# Reading a basic protein surface: a binder for the ribonuclease P protein

The target is the protein component of bacterial ribonuclease P, from Sphingomonadales, a small protein that works bound to RNA. Its surface sets a mixed chemical problem. Arginines and lysines stand close to greasy patches formed by residues such as Phe44, Leu45, Val59 and Ile120. A binder must answer the positive charge and also cover the nonpolar ground between. The binder here is a minibinder of 91 residues, mostly helical. All structures and outcomes below are computed, not measured, and only experiments could confirm them.

Target sequence: MTARAAPVEARPAPDHRDLQNPSADSAPADSNQPIEVIRKRADFLAANRGKRFVTPSFVLLAHRRRPDHSIETDRIRYGITVTKKIGNAVARNRMKRRFRALLAQCLPDEGIAGVDHIMIGRKTVQEADFATMKADLEKGLKYLAKKLDQKC

Starting binder sequence: QSFAELLAQDEELDFRVDLLLNLDDDDIADGWVEAYAYDMRHDPALRERMARRLREGARGDADDRRRADRAVDLLSSSVARIEALYRYYYQ

In silico complex, binder last:
Amino acid sequence: MTARAAPVEARPAPDHRDLQNPSADSAPADSNQPIEVIRKRADFLAANRGKRFVTPSFVLLAHRRRPDHSIETDRIRYGITVTKKIGNAVARNRMKRRFRALLAQCLPDEGIAGVDHIMIGRKTVQEADFATMKADLEKGLKYLAKKLDQKC
Amino acid sequence: QSFAELLAQDEELDFRVDLLLNLDDDDIADGWVEAYAYDMRHDPALRERMARRLREGARGDADDRRRADRAVDLLSSSVARIEALYRYYYQ
Repeated sequence: MTARAAPVEARPAPDHRDLQNPSADSAPADSNQPIEVIRKRADFLAANRGKRFVTPSFVLLAHRRRPDHSIETDRIRYGITVTKKIGNAVARNRMKRRFRALLAQCLPDEGIAGVDHIMIGRKTVQEADFATMKADLEKGLKYLAKKLDQKC
Repeated sequence: QSFAELLAQDEELDFRVDLLLNLDDDDIADGWVEAYAYDMRHDPALRERMARRLREGARGDADDRRRADRAVDLLSSSVARIEALYRYYYQ
């Protein structure tokens, strides 16, 4: 099972998961779940209510989806956007590519089940290297997993 | 705790205002303003705080001011639409 990270065409394409998807098997919370791109505008917009973790290079939002009386929906989903201040289209597209690579590496093992993850690129004084951004993303995912489990 | 209660905290409100003013995708920014209007539909004082923070945050160039003005206008019109729909159904 791999995220469909990296291929640009995967973002607009329909979900390609086969009908064998184990929707009703009640897999343990730590089972490997498919990683999907958030395709619906409404779902992307709802993620604004998520908890946040801010880094110099990005903001990470994590929004637990409301179950529709089925508690078995635990897919890991993601979306990417950027701020205008990153720069021109070349700079913004470069940042999006780096974010896709980061998410492809981190979400399979550290993505939060049942959660929509939004990465929002920020302008930085100095472009952070990939290892720094990866460490920040890993910290953010651990922090947000705990935050989403808190009752407050 | 409702999302409106979270937005009432100064740090969260400032974060959301800064995000709205700087987001690259205007359609996403507009949608989030509409969502916040719904969340704050019963709290006009909080909506006024957000509107003030939007205007204050737009101290940069004219483009920032146009975005702030648009967001403030959308915040008000979204609530007005919600209230009009409520009156329609309640009748």

Each trial altered the best design so far, called the current lead.

## 1. Trial 1: positions 1 and 28

Two substitutions were made together: glutamine 1 to proline and isoleucine 28 to leucine. Gln1, in the leading loop, made only marginal contact with target Cys152. Ile28, on helix 3, lay against target Phe44 and Leu45.

Predicted affinity rose, and both changes were carried forward. Leu28 kept Phe44 but lost Leu45, while the whole pose shifted. Binder Asp26 gained a salt bridge with target Lys84, and Glu11 lost one with Arg52. These mixed contacts do not show which substitution helped.

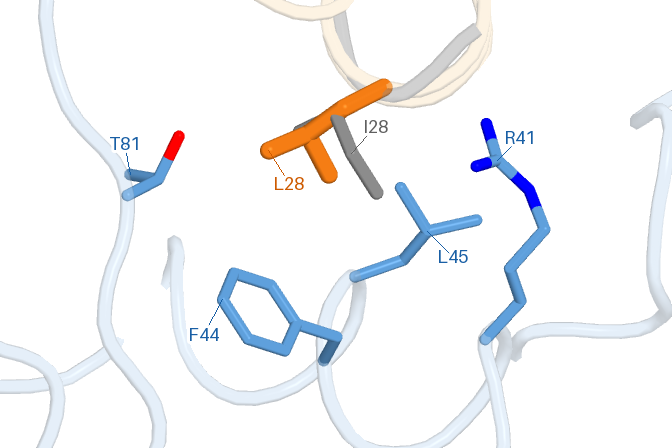
Isoleucine 28 to leucine, with the old side chain gray, the new one orange and target residues Arg41, Phe44, Leu45 and Thr81 blue. Here and below, any dashes link polar atoms that lie close in one sampled model; the discussion ignores those that don't recur across predictions.

## 2. Trial 2: positions 34, 67, 81 and 85

Four substitutions came together: glutamate 34 to leucine, arginine 67 to histidine, arginine 81 to aspartate and leucine 85 to phenylalanine. Only Arg67, on helix 5, had steady target contact, resting against Lys84 despite their like charges. Glu34 sat on helix 3, and the other two on helix 6.

Predicted affinity stayed about level, so the current lead stood. None of the four new residues touched the target steadily. Losing Arg67 removed a probable repulsion but also some packing, which may have roughly cancelled.

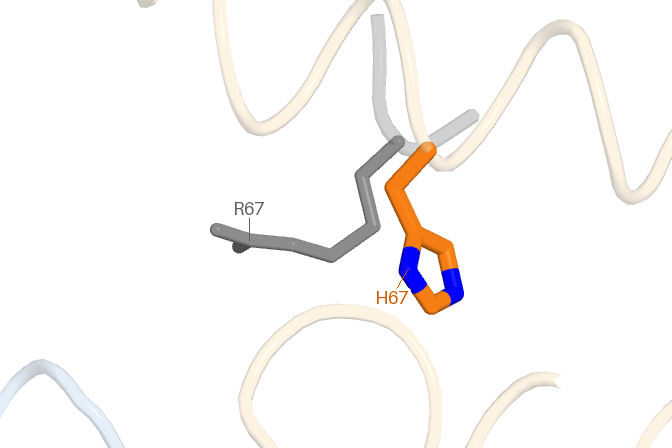
Arginine 67 to histidine, with no target residue close enough to be drawn.

## 3. Trial 3: position 22

A single substitution, asparagine 22 to glutamine, was made on helix 2. Asn22 packed against target Thr83 and Lys85, and its backbone hydrogen-bonded to the backbone of Lys84.

Predicted affinity fell, and the current lead was kept. Gln22 held the backbone bond and Thr83 but lost its packing against Lys85. Its longer, more flexible side chain may have fitted less neatly here.

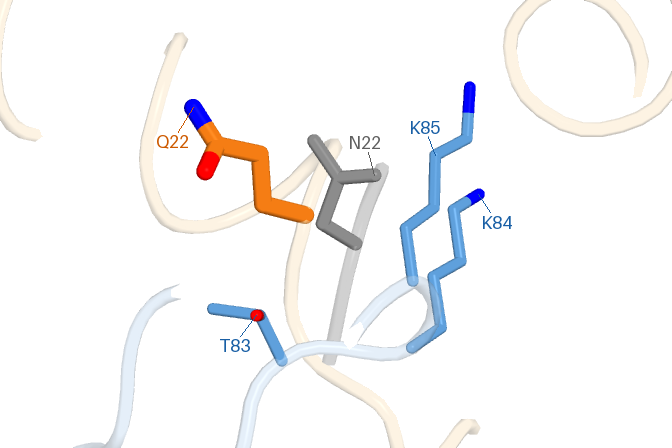
Asparagine 22 to glutamine, shown with target residues Thr83, Lys84 and Lys85.

## 4. Trial 4: positions 9, 22, 24 and 28

Glutamine 9 to asparagine, asparagine 22 to glutamine, aspartate 24 to glutamate and leucine 28 to isoleucine were combined. Gln9 had no steady target contact. Asn22 and Leu28 made the contacts already described. Asp24, in the loop after helix 2, formed a salt bridge with target Arg92, shared a backbone hydrogen bond with Val82, and packed on Val82, Thr83 and Lys84.

Predicted affinity rose, and all four changes entered the current lead. Glu24 kept both the Arg92 salt bridge and the backbone bond, and added a salt bridge with Lys96. Ile28 regained Leu45. The longer acid reaching two basic residues is a plausible cause, though no substitution was isolated. Gln22, unfavorable alone in Trial 3, was evidently tolerated in this company.

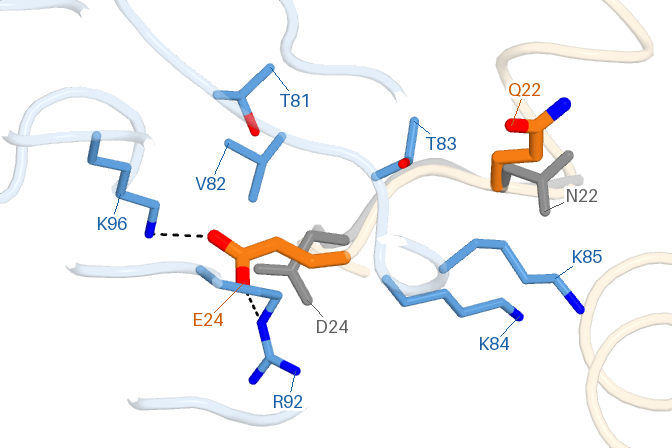
Aspartate 24 to glutamate and asparagine 22 to glutamine, shown with target residues Thr81, Val82, Thr83, Lys84, Lys85, Arg92 and Lys96.

## 5. Trial 5: position 57

Glycine 57 to leucine was tried alone. Gly57, on helix 4, had no steady contact with the target.

Predicted affinity was essentially unchanged, and the current lead remained. Leu57 did not reach the target either, which probably explains the small effect. Nearer the interface, the Arg16 side chain merely exchanged a hydrogen bond with target Asn48 for one to the backbone of Gly50.

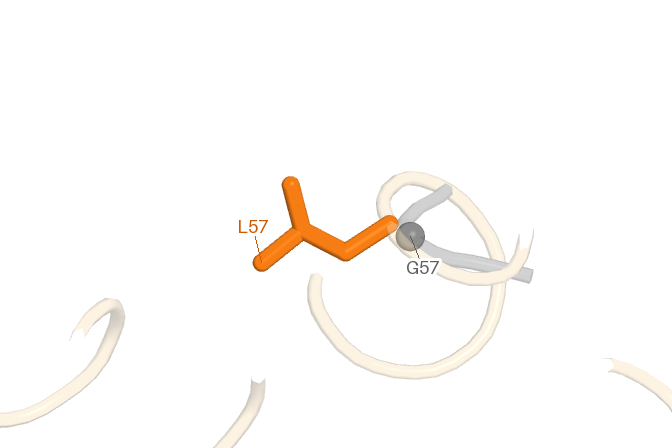
Glycine 57 to leucine, with no target residue close enough to be drawn.

## 6. Trial 6: positions 12 and 36

Glutamate 12 to leucine was paired with tyrosine 36 to tryptophan. Glu12, on helix 2, formed a salt bridge with target Arg52. Tyr36, on helix 3, hydrogen-bonded to Asn48.

Predicted affinity fell sharply, leaving the current lead in place. The variant had no dependable modelled placement, so its new contacts cannot be described. Leucine has no charge to offer Arg52, a likely part of the loss, but the share due to Trp36 is unknown.

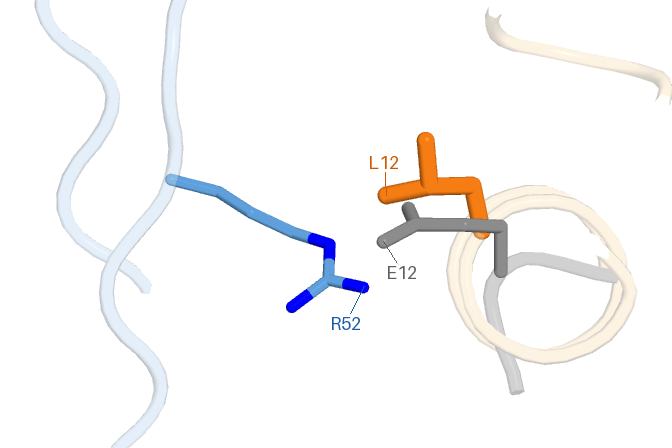
Glutamate 12 to leucine, shown with target residue Arg52.

## 7. Trial 7: positions 34 and 57

Glutamate 34 to valine joined glycine 57 to leucine. Glu34 made only marginal contact with target Arg41, and Gly57 made none that was steady.

Predicted affinity rose by a large margin, and both substitutions were carried forward. Neither new side chain touched the target steadily. Instead the pose shifted: Phe15 reached target Val54, Ile28 reached Thr81 and Trp32 reached Leu61. Since leucine 57 alone had changed little in the same lead, the gain points to valine 34 or to the pair acting together. The contacts do not say how.

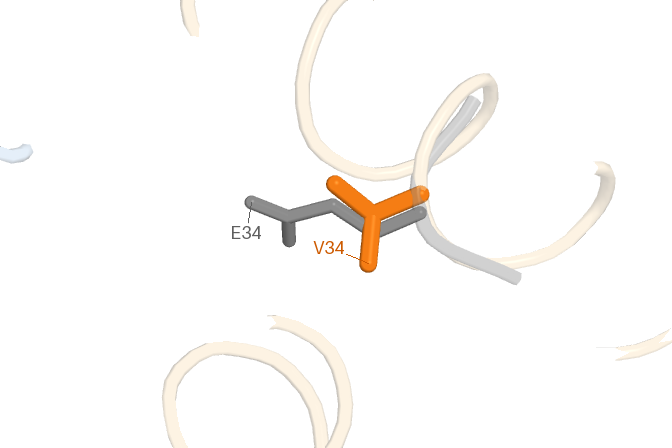
Glutamate 34 to valine, with no target residue close enough to be drawn.

## 8. Trial 8: positions 12 and 27

Glutamate 12 to glutamine and aspartate 27 to asparagine were introduced together. Glu12 paired with target Arg52, and Asp27, on helix 3, formed a salt bridge with Arg41.

There was a steep drop in predicted affinity, and the current lead stayed. No reliable pose emerged. Both replacements are close in size to the originals but neutral, so lost charge pairing is the likely reason, without showing which acid mattered more.

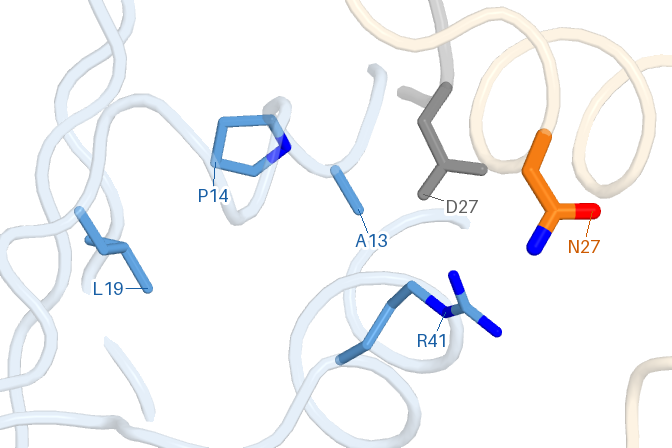
Aspartate 27 to asparagine, shown with target residues Ala13, Pro14, Leu19 and Arg41.

## 9. Trial 9: positions 12 and 15

This trial combined glutamate 12 to alanine with phenylalanine 15 to tryptophan. Glu12 again held Arg52 by a salt bridge. Phe15, also on helix 2, packed against target Arg52, Val54 and Val59.

Predicted affinity fell heavily, and neither change was kept. Ala12 made no steady contact. Trp15 covered Arg52 and Leu61 but left both valines, and Trp32 lost Ile120. The missing charge and the bulkier ring may both have contributed.

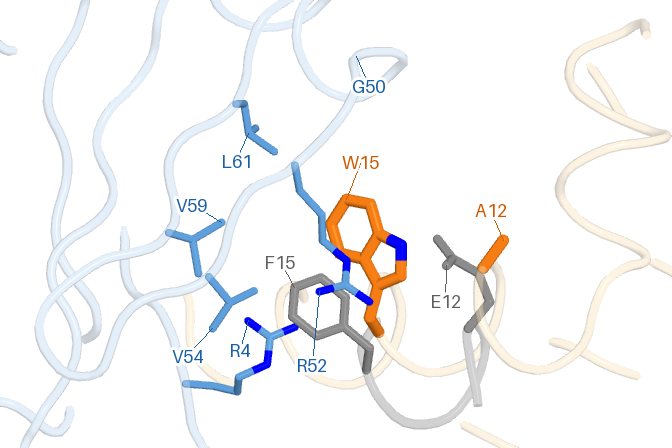
Phenylalanine 15 to tryptophan and glutamate 12 to alanine, shown with target residues Arg4, Gly50, Arg52, Val54, Val59 and Leu61.

## 10. Trial 10: positions 24 and 32

Glutamate 24 to methionine was combined with tryptophan 32 to tyrosine. Glu24 formed salt bridges with target Arg92 and Lys96. Trp32, on helix 3, packed against Leu45, Asn48, Leu61 and Ile120, and its side chain hydrogen-bonded to the backbone of Leu45.

Predicted affinity dropped greatly, so the current lead was retained. The model could not place the variant dependably. Methionine cannot pair with two basic residues, a reasonable suspect, but this trial alone did not separate the two changes.

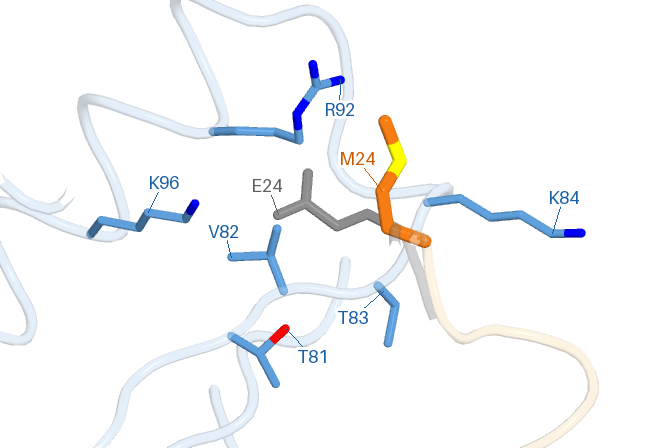
Glutamate 24 to methionine, shown with target residues Thr81, Val82, Thr83, Lys84, Arg92 and Lys96.

## 11. Trial 11: positions 19, 27, 28 and 61

Four substitutions were made: leucine 19 to asparagine, aspartate 27 to glycine, isoleucine 28 to leucine and aspartate 61 to glutamate. Leu19, on helix 2, packed on target Ile120. Asp27 paired with Arg41. Ile28 covered Phe44, Leu45 and Thr81, and Asp61, in a loop, only grazed Lys85.

The result was a large fall in predicted affinity, with no trustworthy pose. Putting a polar side chain against Ile120 and removing the charge facing Arg41 are both plausible causes. The current lead was unchanged.

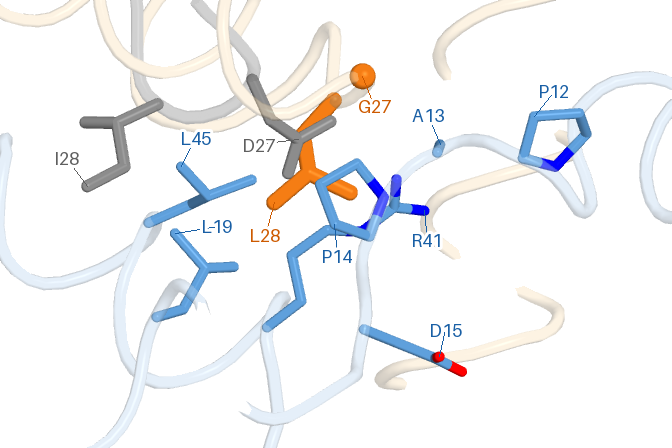
Isoleucine 28 to leucine and aspartate 27 to glycine, shown with target residues Pro12, Ala13, Pro14, Asp15, Leu19, Arg41 and Leu45.

## 12. Trial 12: position 32

Tryptophan 32 to tyrosine was now tested alone, starting from the contacts given in Trial 10.

Predicted affinity rose, and Tyr32 joined the current lead. It kept Leu45 and Asn48 but gave up Leu61, Ile120 and the hydrogen bond. Elsewhere, the Arg70 side chain hydrogen-bonded to the backbone of target Glu9, and Leu85 packed on Pro7; these gains may have compensated. Trial 10 began from the same lead, so its loss now points to methionine 24, or to the combination.

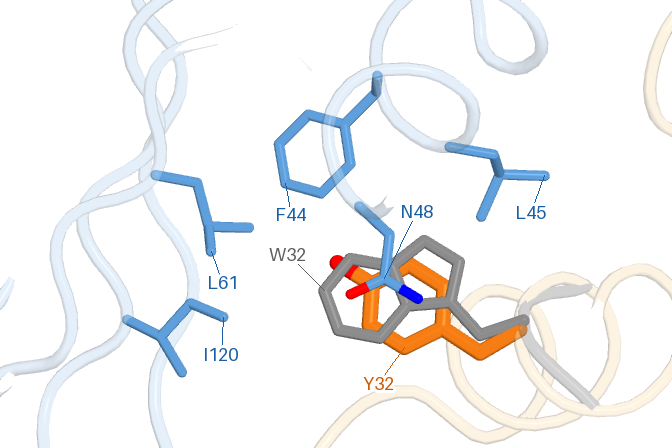
Tryptophan 32 to tyrosine, shown with target residues Phe44, Leu45, Asn48, Leu61 and Ile120.

## 13. Trial 13: position 84

Alanine 84 to glycine was the only substitution. Ala84, on helix 6, touched target Pro7.

Predicted affinity held steady, and the current lead was kept. Gly84 lost the Pro7 contact, which suggests that the small methyl group had contributed little.

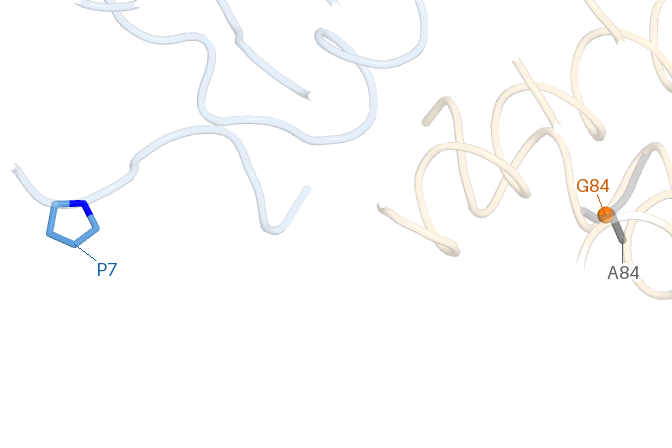
Alanine 84 to glycine, shown with target residue Pro7.

## 14. Trial 14: positions 3, 22, 32 and 86

Phenylalanine 3 to glutamate, glutamine 22 to tyrosine, tyrosine 32 to tryptophan and tyrosine 86 to aspartate were combined. Phe3, on helix 1, packed on target Asn48 and Arg49. Gln22 lay against Thr83 and Lys85, with its backbone bonded to Lys84. Tyr32 covered Leu45 and Asn48, and Tyr86, on helix 6, hydrogen-bonded to Arg49.

Predicted affinity fell sharply, and the current lead stood. Glu3 gained a salt bridge with Arg52, and Trp32 regained Leu61 and Ile120 but lost Leu45. Tyr22 lost Thr83, and Asp86 made no steady contact. The new charge pair evidently did not offset the losses, which cannot be divided among the four.

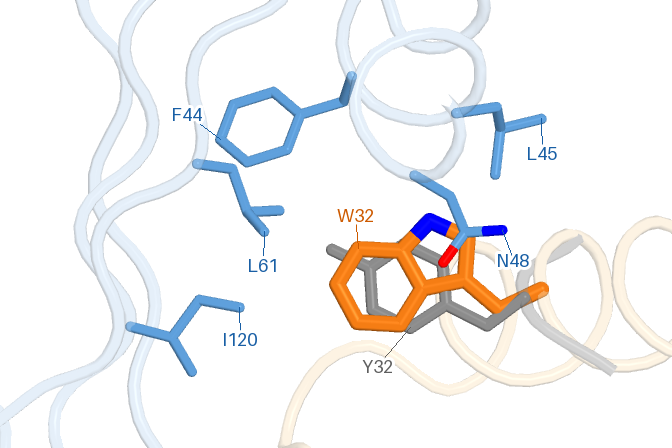
Tyrosine 32 to tryptophan, shown with target residues Phe44, Leu45, Asn48, Leu61 and Ile120.

## 15. Trial 15: positions 32 and 91

Tyrosine 32 to arginine accompanied glutamine 91 to leucine. Tyr32 packed on target Leu45 and Asn48, while Gln91, in the final loop, was only marginally in contact with Arg4.

Predicted affinity fell far below that of the current lead, which was kept. No dependable pose was available. Arginine brings positive charge to an already basic surface and loses the aromatic ring, a likely reason, though Leu91 was not tested separately.

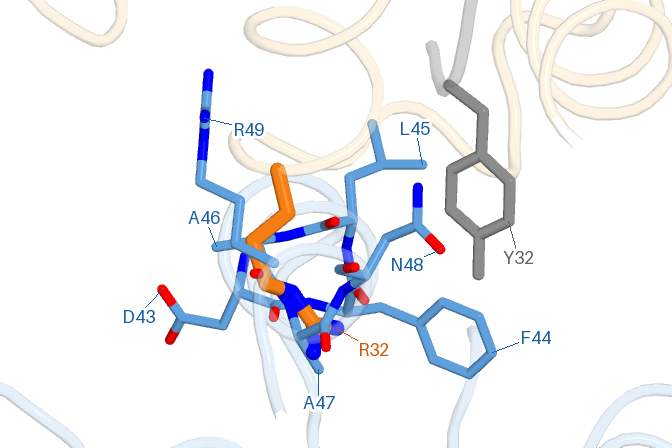
Tyrosine 32 to arginine, shown with target residues Asp43, Phe44, Leu45, Ala46, Ala47, Asn48 and Arg49.

## 16. Trial 16: positions 3 and 39

Phenylalanine 3 to arginine was paired with aspartate 39 to threonine. Phe3 packed on target Asn48 and Arg49. Asp39, on helix 3, formed a salt bridge with the same Arg49.

Predicted affinity fell by a large margin, and neither substitution was adopted. Arg3 still lay against Arg49, now with like charges close together, and Thr39 made no steady contact. Together they probably replaced attraction with repulsion, though their shares are unknown.

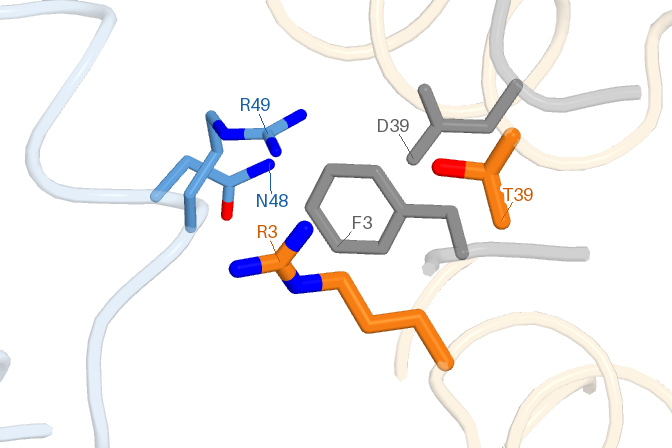
Phenylalanine 3 to arginine and aspartate 39 to threonine, shown with target residues Asn48 and Arg49.

## The final design

The best design overall was the lead set in Trial 12. Its predicted affinity was far above that of the starting binder. It differs by proline 1, asparagine 9, glutamine 22, glutamate 24, tyrosine 32, valine 34 and leucine 57; position 28 is isoleucine again, as at the start.

Final binder sequence: PSFAELLANDEELDFRVDLLLQLEDDDIADGYVVAYAYDMRHDPALRERMARRLRELARGDADDRRRADRAVDLLSSSVARIEALYRYYYQ

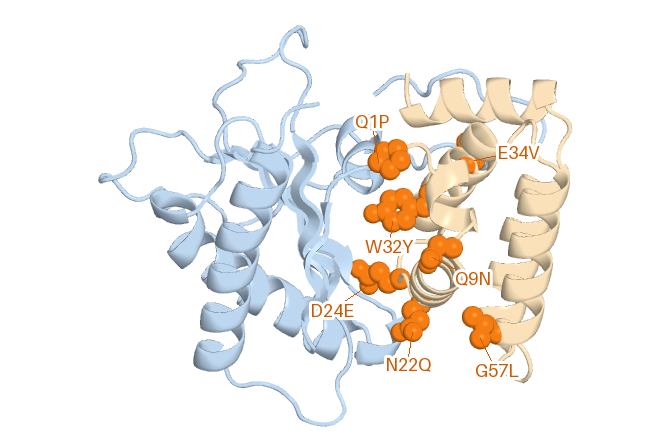
The whole final complex, with the target pale blue, the binder pale orange and the side chains that differ from the start as orange spheres.

## What this target wants from a binder

The predictions favor acids facing the basic residues. Glutamate 12 opposite Arg52 has the most consistent support: leucine, glutamine and alanine all accompanied large losses, though always beside another change. Aspartate 27 opposite Arg41 and aspartate 39 opposite Arg49 look similar, on thinner evidence. At position 24, glutamate meets both Arg92 and Lys96, and an uncharged methionine appears unwise.

Between the charges, the predictions favor nonpolar and aromatic side chains: phenylalanine 3 by Asn48 and Arg49, phenylalanine 15 over Val54 and Val59, and leucine 19 on Ile120. At position 32, tyrosine was preferred to tryptophan in the one direct comparison. Position 28 accepts isoleucine or leucine, with no clear preference. Position 22 depends on its surroundings, since glutamine was unfavorable alone but acceptable in a better combination.

Distant positions matter too: valine 34 came with a large gain without steady target contact. The things to avoid are neutralized acids, added positive charge at positions 3 and 32, and a polar residue at 19. Most of these warnings come from combined substitutions, so each deserves testing alone.